Scientist: Which surface does this nanobody cover on its target, dynein light chain roadblock-type 1?

Colleague: It lies across the N-terminal helix, the neighbouring strands and nearby loops, a largely hydrophobic patch with charged edges. The structures and effects we discuss come from a computed model, so they are plausible but untested by measurement.

Scientist: Here is the target: MAEVEETLKRLQSQKGVQGIIVVNTEGIPIKSTMDNPTTTQYASLMHSFILKARSTVRDIDPQNDLTFLRIRSKKNEIMVAPDKDYFLIVIQNPTE

And the starting nanobody: EVQLVESGGGLVQAGGSLRLSCVASGIILMHFLNAWYRQPPGNERDWVATIFGGLTIYADSVKGRFTVSRDNAKNTLYLQMNSLEPEDTATYYCWDLSYDIWGQGTLVTVSS

Predicted structure:
Amino acid sequence: MAEVEETLKRLQSQKGVQGIIVVNTEGIPIKSTMDNPTTTQYASLMHSFILKARSTVRDIDPQNDLTFLRIRSKKNEIMVAPDKDYFLIVIQNPTE
Amino acid sequence: EVQLVESGGGLVQAGGSLRLSCVASGIILMHFLNAWYRQPPGNERDWVATIFGGLTIYADSVKGRFTVSRDNAKNTLYLQMNSLEPEDTATYYCWDLSYDIWGQGTLVTVSS
């Protein structure tokens, strides 16, 4: 429990990390380092996207499950990982 | 049953190198966020390194000397430790955030 909270703080403090958003399984942001409009936009869009990505992976192979989604664009990289209770969204500079 | 098993510890002289491994057993995939911690004898557990996707972060005391990596195909987390110092002596633990579980630890002793 305390390790999870400290881990989020360490990630946010990394050079190049723009923001971190934790979203519950219903798509509601429960923790964010970003402003409310940005948080709401990312949470809503990424929740919908990762649910579709999970179903796609499972439809291709029912014994498989999505573990990580990375979207690299011109201006940033969005990393989304599902957890059993949450989705963790990390937005960072496109270095790499 | 979910287990993480560390290995690769041992006795090494200062300036030496070791590579630690952590394997997840069963159907558990180390895919999300993993970390290495260490507990020096008689002291509290300290954070060492974290890996999340392509992002790696390190404690200041090990930065530049240690490298964390993960091989998803082998479901294995690694810690490459170079330029070891006596103060690196500790039991090293791997941690998986998704299941909030720890391994049993592997002892690293760095002699001067």
């Amino acid at each position: 429990m305390a390790e999870v909270e400290e881990t989020l703080k360490r990630l946010q403090s990394q050079k190049g990390v723009q923001g971190i958003i934790v979203v519950n399984t219903e798509g509601i942001p429960i923790k964010s380092t970003m402003d409310n409009p940005t948080t709401t936009q990312y949470a809503s869009l990424m929740h919908s996207f990762i649910l579709k990505a999970r179903s796609t992976v499972r439809d291709i192979d029912p014994q498989n499950d999505l573990t990580f989604l990375r979207i690299r664009s011109k201006k940033n990289e969005i990393m989304v990982a599902p957890d059993k209770d949450y989705f963790l969204i990390v937005i960072q500079n496109p270095t790499e | 049953e979910v287990q993480l098993v560390e290995s690769g510890g041992g006795l090494v002289q200062a300036g030496g190198s070791l590579r630690l491994s952590c394997v997840a057993s069963g159907i558990i995939l180390m895919h999300f966020l993993n970390a290495w911690y260490r507990q020096p004898p008689g002291n509290e557990r300290d954070w060492v390194a974290t890996i999340f996707g392509g992002l790696t972060i390190y404690a200041d005391s090990v930065k530049g000397r240690f490298t964390v990596s993960r091989d998803n195909a082998k479901n294995t987390l690694y810690l490459q430790m170079n330029s070891l110092e006596p103060e690196d002596t500790a039991t090293y633990y791997c941690w998986d955030l998704s299941y909030d579980i720890w391994g049993q630890g592997t002892l690293v002793t760095v002699s001067s």

Numbering runs sequentially along each chain, without an antibody scheme. What touches what?

Colleague: The binder's Phe52, in CDR2, rests on the target's Phe68, Met79, Ala81, Leu88 and Val90. Its Leu33, Leu55, Ile57, Trp95 and Leu97 line the helix, while its Phe32 and Ser98 meet the loop around the target's Asp83. Every replacement is in the binder, and each variant is compared with the running best, initially this design.

Scientist: What happens with Phe52→Arg/Ser98→Gly?

Colleague: Predicted affinity decreases sharply, and the model finds no reliable binding position. Arginine would put a charge into the hydrophobic patch under Phe52, a likely problem. But Ser98, in CDR3, also gives up the side chain that hydrogen-bonds to the target's Asp83, so the blame cannot be separated.

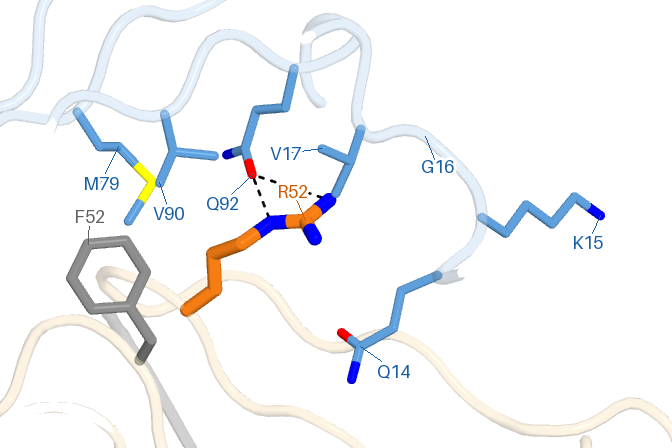
Phe52→Arg near Met79, Val90 and Gln92, with the old side chain gray, the new one orange and target residues blue. Dashes in these pictures mark polar contacts in a single prediction; the text follows the consensus of the predictions, so the two can differ.

Scientist: And Gly53→Met/Trp95→Asn?

Colleague: Predicted affinity decreases, again without a dependable pose. Gly53, in CDR2, only grazes the target's Phe68 and Arg70, and methionine may not fit there. In CDR3, small, polar asparagine is unlikely to cover the target's Glu3 and Val4 as Trp95 does. Either could be responsible.

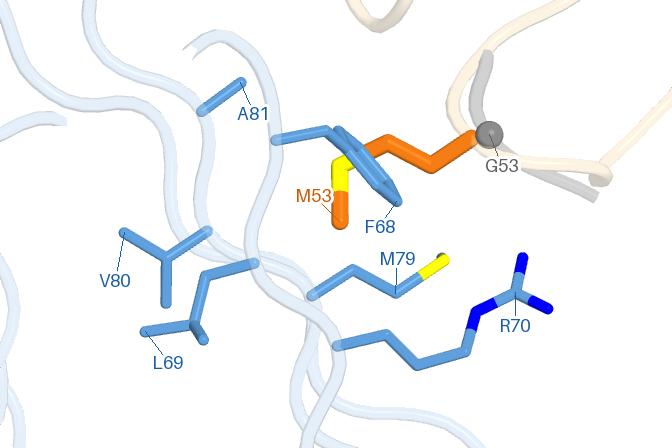
Gly53→Met laid onto the earlier design's pose, near the target's Phe68, Arg70 and Met79.

Scientist: What about Ser98→Asn/Tyr99→Glu, both in CDR3?

Colleague: Predicted affinity is essentially unchanged, so the starting design stays. Asn98 loses serine's hydrogen bonds to the target's Asp83 and Lys84, which suggests they contribute little here. Glu99, like the tyrosine before it, hardly reaches Lys84 and makes no salt bridge.

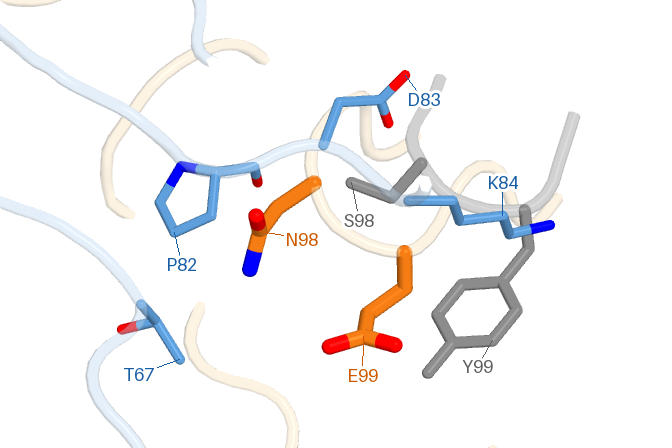
Ser98→Asn/Tyr99→Glu beside the target's Thr67, Pro82, Asp83 and Lys84.

Scientist: How does Phe32→Arg/Leu97→Phe fare?

Colleague: Predicted affinity increases, making this the running best. In CDR1, Arg32 trades packing on the target's Ala81, Asp83 and Leu88 for a salt bridge with Asp83. In CDR3, Leu97 reaches only the target's Val4, whereas Phe97 also covers Thr7, Leu8 and Leu88. Both charge pairing and fuller hydrophobic packing plausibly help.

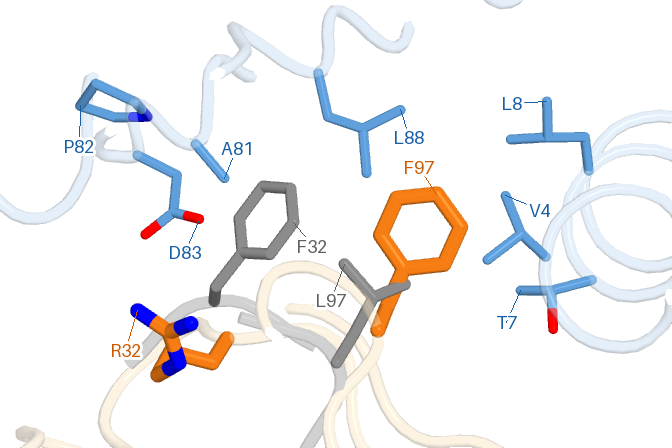
Leu97→Phe/Phe32→Arg with the target's Val4, Thr7, Leu8, Asp83 and Leu88.

Scientist: From there, what does Leu33→Phe/Asp100→His do?

Colleague: It decreases predicted affinity. Phe33, in CDR1, extends from the target's Thr7 to Leu11 and Leu88. His100, in CDR3, leaves the target's Met1, removes a negative charge near Glu3 and hydrogen-bonds to Asp83. Much of that sounds favorable, but the binder's Phe97 loses its hold on Thr7 and Leu8, so the two rings may be competing for space.

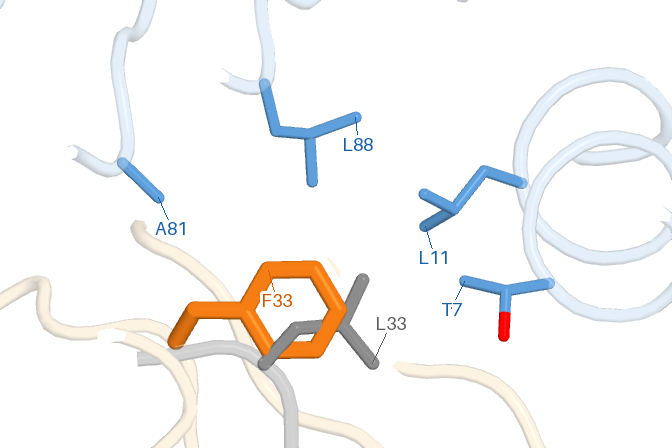
Leu33→Phe among the target's Thr7, Leu11, Ala81 and Leu88.

Scientist: What comes of Gly54→Ser/Ser98→Gly?

Colleague: Predicted affinity holds steady, and neither is kept. Ser54, in CDR2, has no lasting contact where glycine brushes the target's Arg70. Gly98 exchanges packing on the target's Asp83 for a backbone hydrogen bond to Tyr86. Since glycine seems tolerated here, Phe52→Arg becomes the likelier cause of the first variant's large drop.

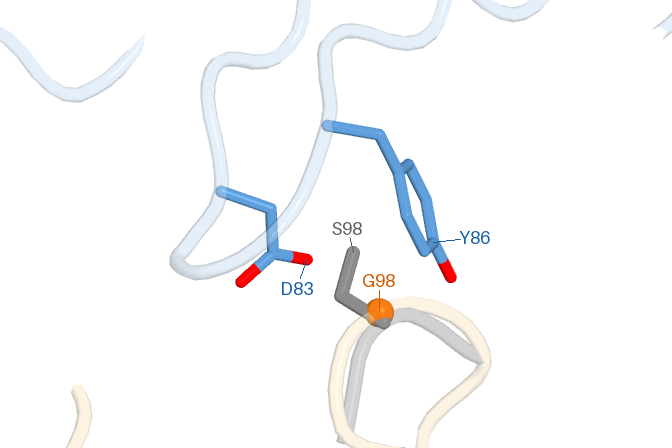
Ser98→Gly next to the target's Asp83 and Tyr86.

Scientist: And Leu55→Met/Tyr99→Arg?

Colleague: Here predicted affinity increases, and both carry forward. Met55, in CDR2, lies against the target's Gln14 as leucine does, while the binder's Leu33 gains contact with Leu11. Arg99 leaves the tyrosine's place against the target's Lys84 to form a salt bridge with Asp83. That charge pairing is the more visible explanation, though methionine may contribute.

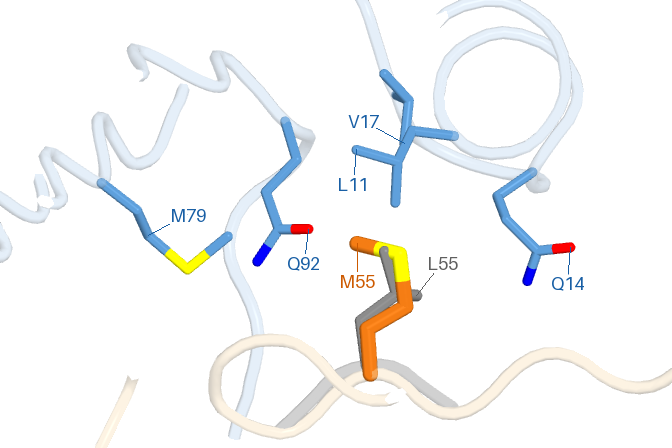
Leu55→Met near the target's Leu11, Gln14, Val17 and Met79.

Scientist: What is the effect of Phe52→Ser/Ile57→His?

Colleague: A large decrease in predicted affinity, with no trustworthy pose. Serine is too small to replace the ring on the target's hydrophobic strands, and histidine is more polar than the Ile57 that sits in CDR2 against the target's Arg10 and Gln14. Both variants lacking Phe52 lose their pose, which suggests it is an anchor, although neither changes it alone.

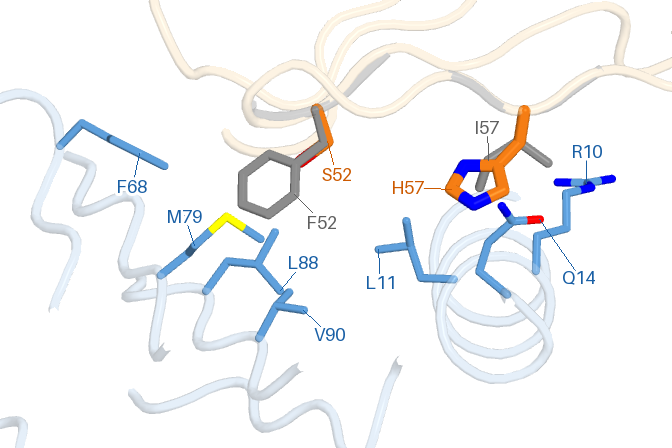
Phe52→Ser/Ile57→His laid onto the earlier design's pose, with the target's Arg10, Gln14, Phe68, Met79 and Leu88.

Scientist: How about Thr56→Leu/Ser98→Ile?

Colleague: Predicted affinity increases, giving a new running best. Leu56, in CDR2, loses threonine's faint touch on the target's Gln14, though the neighbouring Met55 now reaches Leu11. Ile98 stays against the target's Asp83 and adds Tyr86. Its branched hydrocarbon probably covers surface that serine, glycine and asparagine cannot, but an indirect benefit from Leu56 remains possible.

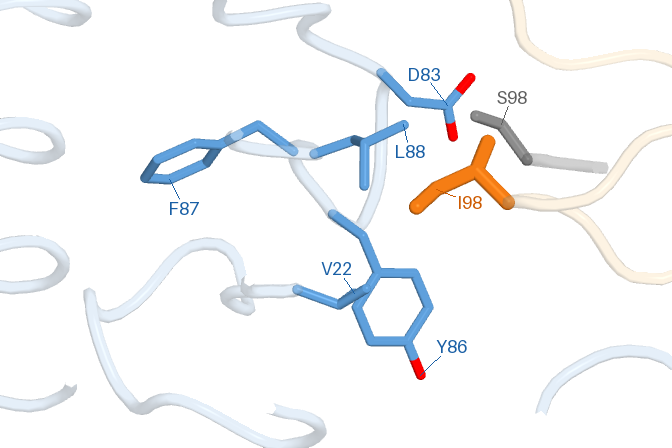
Ser98→Ile with the target's Val22, Asp83, Tyr86 and Leu88.

Scientist: What happens with Asn34→Leu/Gly53→Ala?

Colleague: This pair increases predicted affinity and joins the running best. Ala53 sets a methyl group against the target's Phe68, where glycine has no stable contact. Position 34, in CDR1, has no steady hold on the target as either residue, so the contacts cannot explain any share it has in the gain.

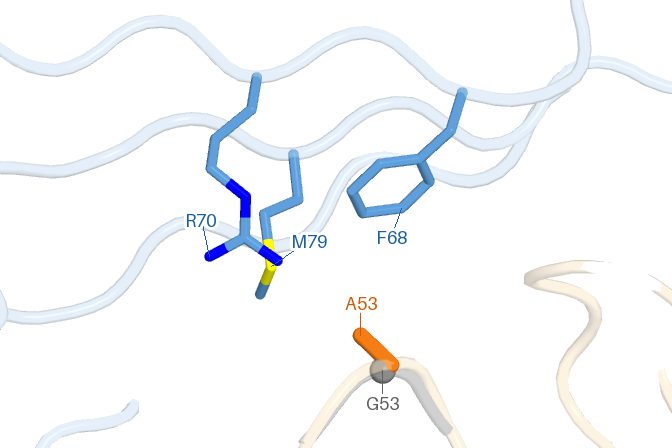
Gly53→Ala beside the target's Phe68, Arg70 and Met79.

Scientist: And Met30→Asn/Phe97→Tyr?

Colleague: Predicted affinity decreases. Tyr97 keeps the target's Val4, Thr7 and Leu8 but loses Val22 and Leu88, both of which Phe97 reaches in the running best. A hydroxyl probably suits that nonpolar recess poorly. Meanwhile Asn30, in CDR1, loses methionine's light touch on the target's Thr67, and the binder's His31 loses its hydrogen bond there, so either replacement may matter.

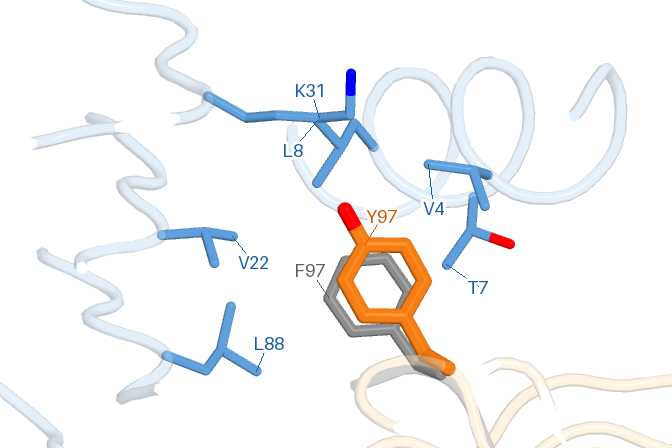
Phe97→Tyr among the target's Val4, Thr7, Leu8, Val22 and Leu88.

Scientist: What does Arg32→Asn/Ile98→Ser do?

Colleague: Predicted affinity decreases steeply. Short, neutral Asn32 cannot keep the salt bridge to the target's Asp83. Ser98 hydrogen-bonds to that aspartate but surrenders isoleucine's packing on Val22 and Tyr86, and the binder's His31 and Arg99 also lose contacts. One hydrogen bond appears to be poor compensation for the lost charge pairing and hydrophobic cover.

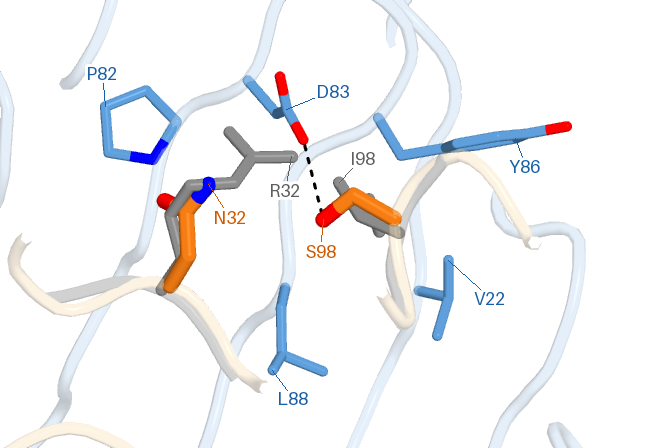
Ile98→Ser/Arg32→Asn with the target's Val22, Asp83, Tyr86 and Leu88.

Scientist: How does Arg99→Tyr/Asp100→Ser compare?

Colleague: It shows a decrease in predicted affinity. Tyr99 packs against and hydrogen-bonds to the target's Asp83 and Asp85, but the salt bridge is gone, and the binder's Ile98 slips off Val22 and Asp83. Ser100 only skims the target's Met1, where aspartate makes firm contact. The acidic loop seems to prefer a positive partner, though Ser100 may share the cost.

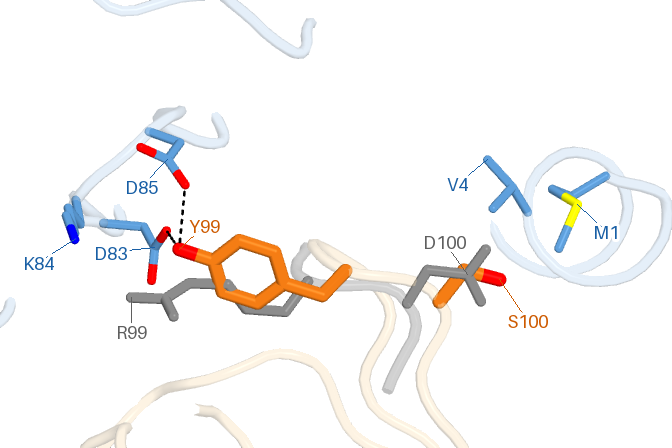
Arg99→Tyr/Asp100→Ser near the target's Met1, Val4, Asp83 and Asp85.

Scientist: And Ile57→Val/Arg99→Tyr?

Colleague: Predicted affinity decreases markedly. Tyr99 again swaps the salt bridge for hydrogen bonds, and the binder's Ile98 loses the same packing, which strengthens the case for arginine. The binder's His31 also loses its hydrogen bond to the target's Thr67. Val57 still meets the target's Gln14, so the contacts do not clearly explain why this drop is larger.

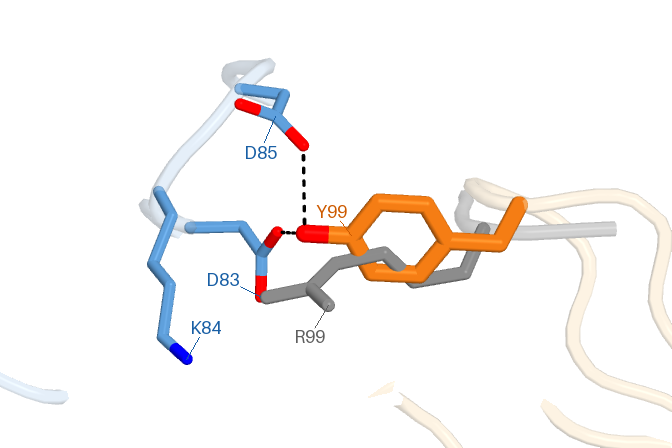
Arg99→Tyr beside the target's Asp83, Lys84 and Asp85.

Scientist: What about Ile28→Thr/Ile57→Phe?

Colleague: Predicted affinity decreases with this pair. Thr28, in CDR1, loses only a marginal contact with the target's Thr67. Phe57 keeps the target's Gln14 and adds Leu11, so lost packing is no obvious explanation. A rigid ring may simply fit less comfortably at the end of the helix.

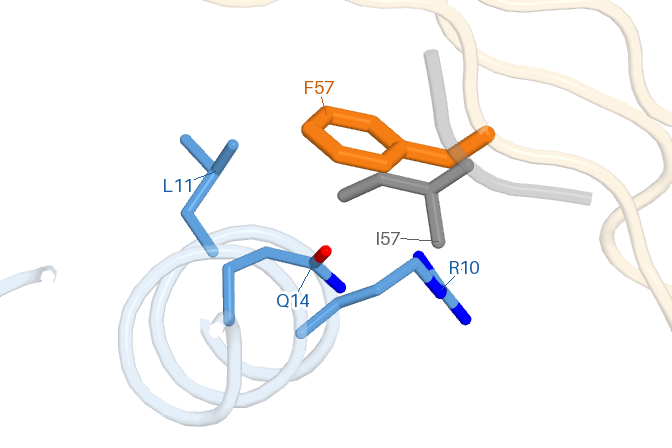
Ile57→Phe with the target's Arg10, Leu11 and Gln14.

Scientist: And Met55→Leu/Ile57→Phe?

Colleague: That also decreases predicted affinity. Phe57 again covers the target's Leu11 and Gln14, while Leu55 gives up methionine's packing on those residues and only brushes Met79 and Gln92. The ring may be displacing its neighbour, or flexible, unbranched methionine may fit better regardless.

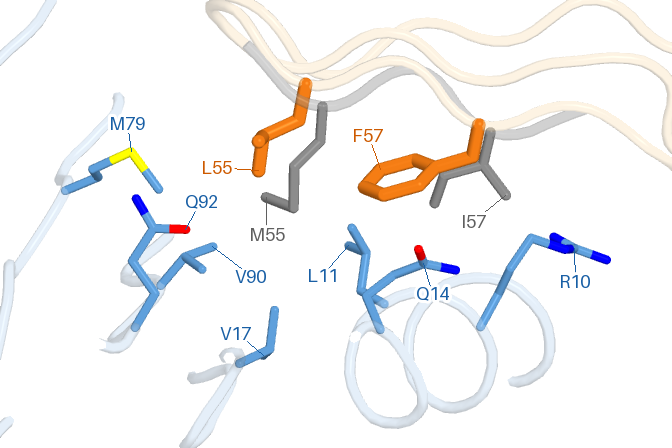
Met55→Leu/Ile57→Phe near the target's Leu11, Gln14, Met79 and Gln92.

Scientist: What comes of Met30→Ser/Met55→Val?

Colleague: Predicted affinity decreases. Val55 loses the target's Leu11 and scarcely reaches Gln14, probably because it is too short. Ser30 grazes the target's Thr67 much as methionine does. Yet, as with Asn30, the binder's His31 loses its hydrogen bond to Thr67 and Phe52 loses Ala81, so Met30 may help position the loops.

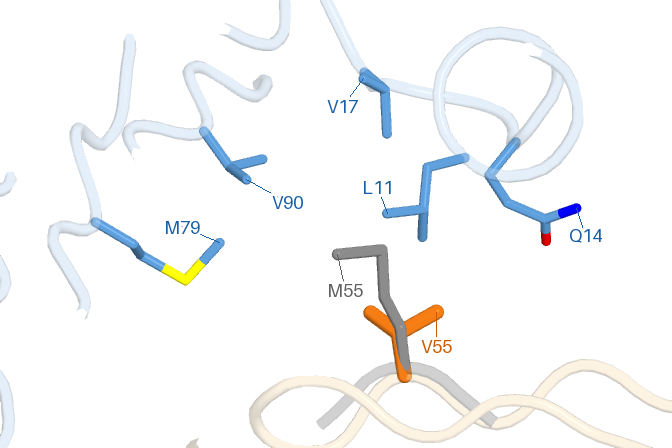
Met55→Val with the target's Leu11, Gln14, Val17 and Met79.

Scientist: How does Ile28→Thr/Ala53→Val fare?

Colleague: Predicted affinity stays about level, so the running best stands. Val53 rests on the target's Phe68 as alanine does, but the binder's Phe52 loses that contact, perhaps cancelling any benefit. Thr28 again leaves the target's Thr67. Its apparent harmlessness here points to Phe57 as the likelier cost when those two are combined.

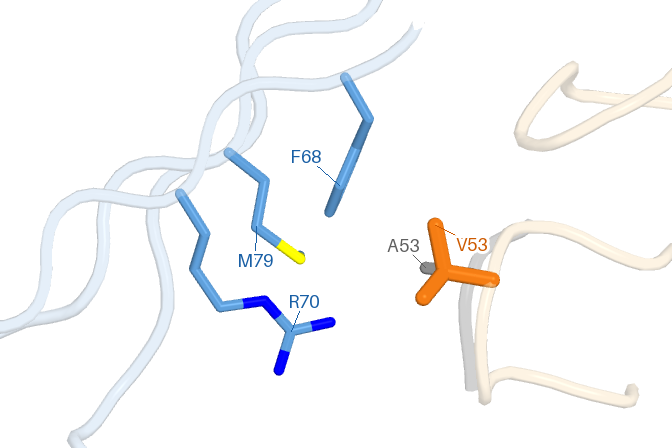
Ala53→Val beside the target's Phe68, Arg70 and Met79.

Scientist: Which design comes out best overall?

Colleague: The one carrying Phe32→Arg/Asn34→Leu/Gly53→Ala/Leu55→Met/Thr56→Leu/Leu97→Phe/Ser98→Ile/Tyr99→Arg. Its predicted affinity is far higher than the starting design's, and the model is confident of its interface. Its sequence is: EVQLVESGGGLVQAGGSLRLSCVASGIILMHRLLAWYRQPPGNERDWVATIFAGMLIYADSVKGRFTVSRDNAKNTLYLQMNSLEPEDTATYYCWDFIRDIWGQGTLVTVSS

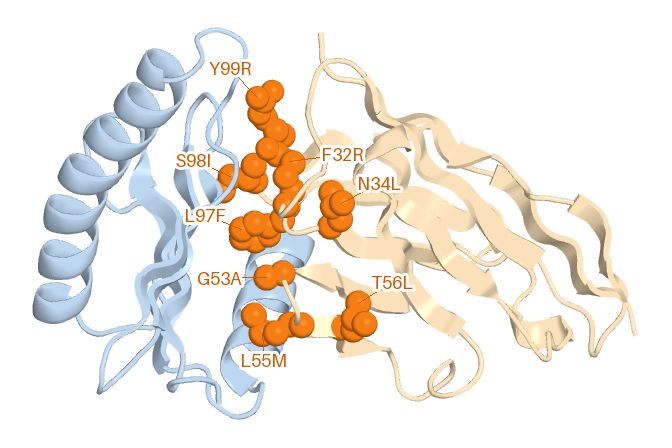
The whole final complex, with the target pale blue, the binder pale orange and the side chains that differ from the start as orange spheres.

Scientist: So what does this target want from a binder?

Colleague: The predictions favor a hydrophobic core with positive charge at its acidic edge, though paired replacements leave individual contributions uncertain. The binder's Phe52 covers the target's Phe68, Ala81, Leu88 and Val90, with a small nonpolar residue at 53 alongside. Phe97 fills the space between helix and strands, and Ile98 extends that cover to Tyr86. Leu33, Met55, Ile57 and Trp95 follow the helix, supported by the framework's Tyr37, Trp47 and Trp102. Arginines at 32 and 99 pair with the target's Asp83.

They disfavor small polar or charged residues at binder position 52, a hydroxyl on the ring at 97, extra aromatic bulk at 33 or 57, a shorter side chain at 55, and neutral replacements for either arginine. Added contacts appear to be worth little when they cost the core its packing or the edge its salt bridges.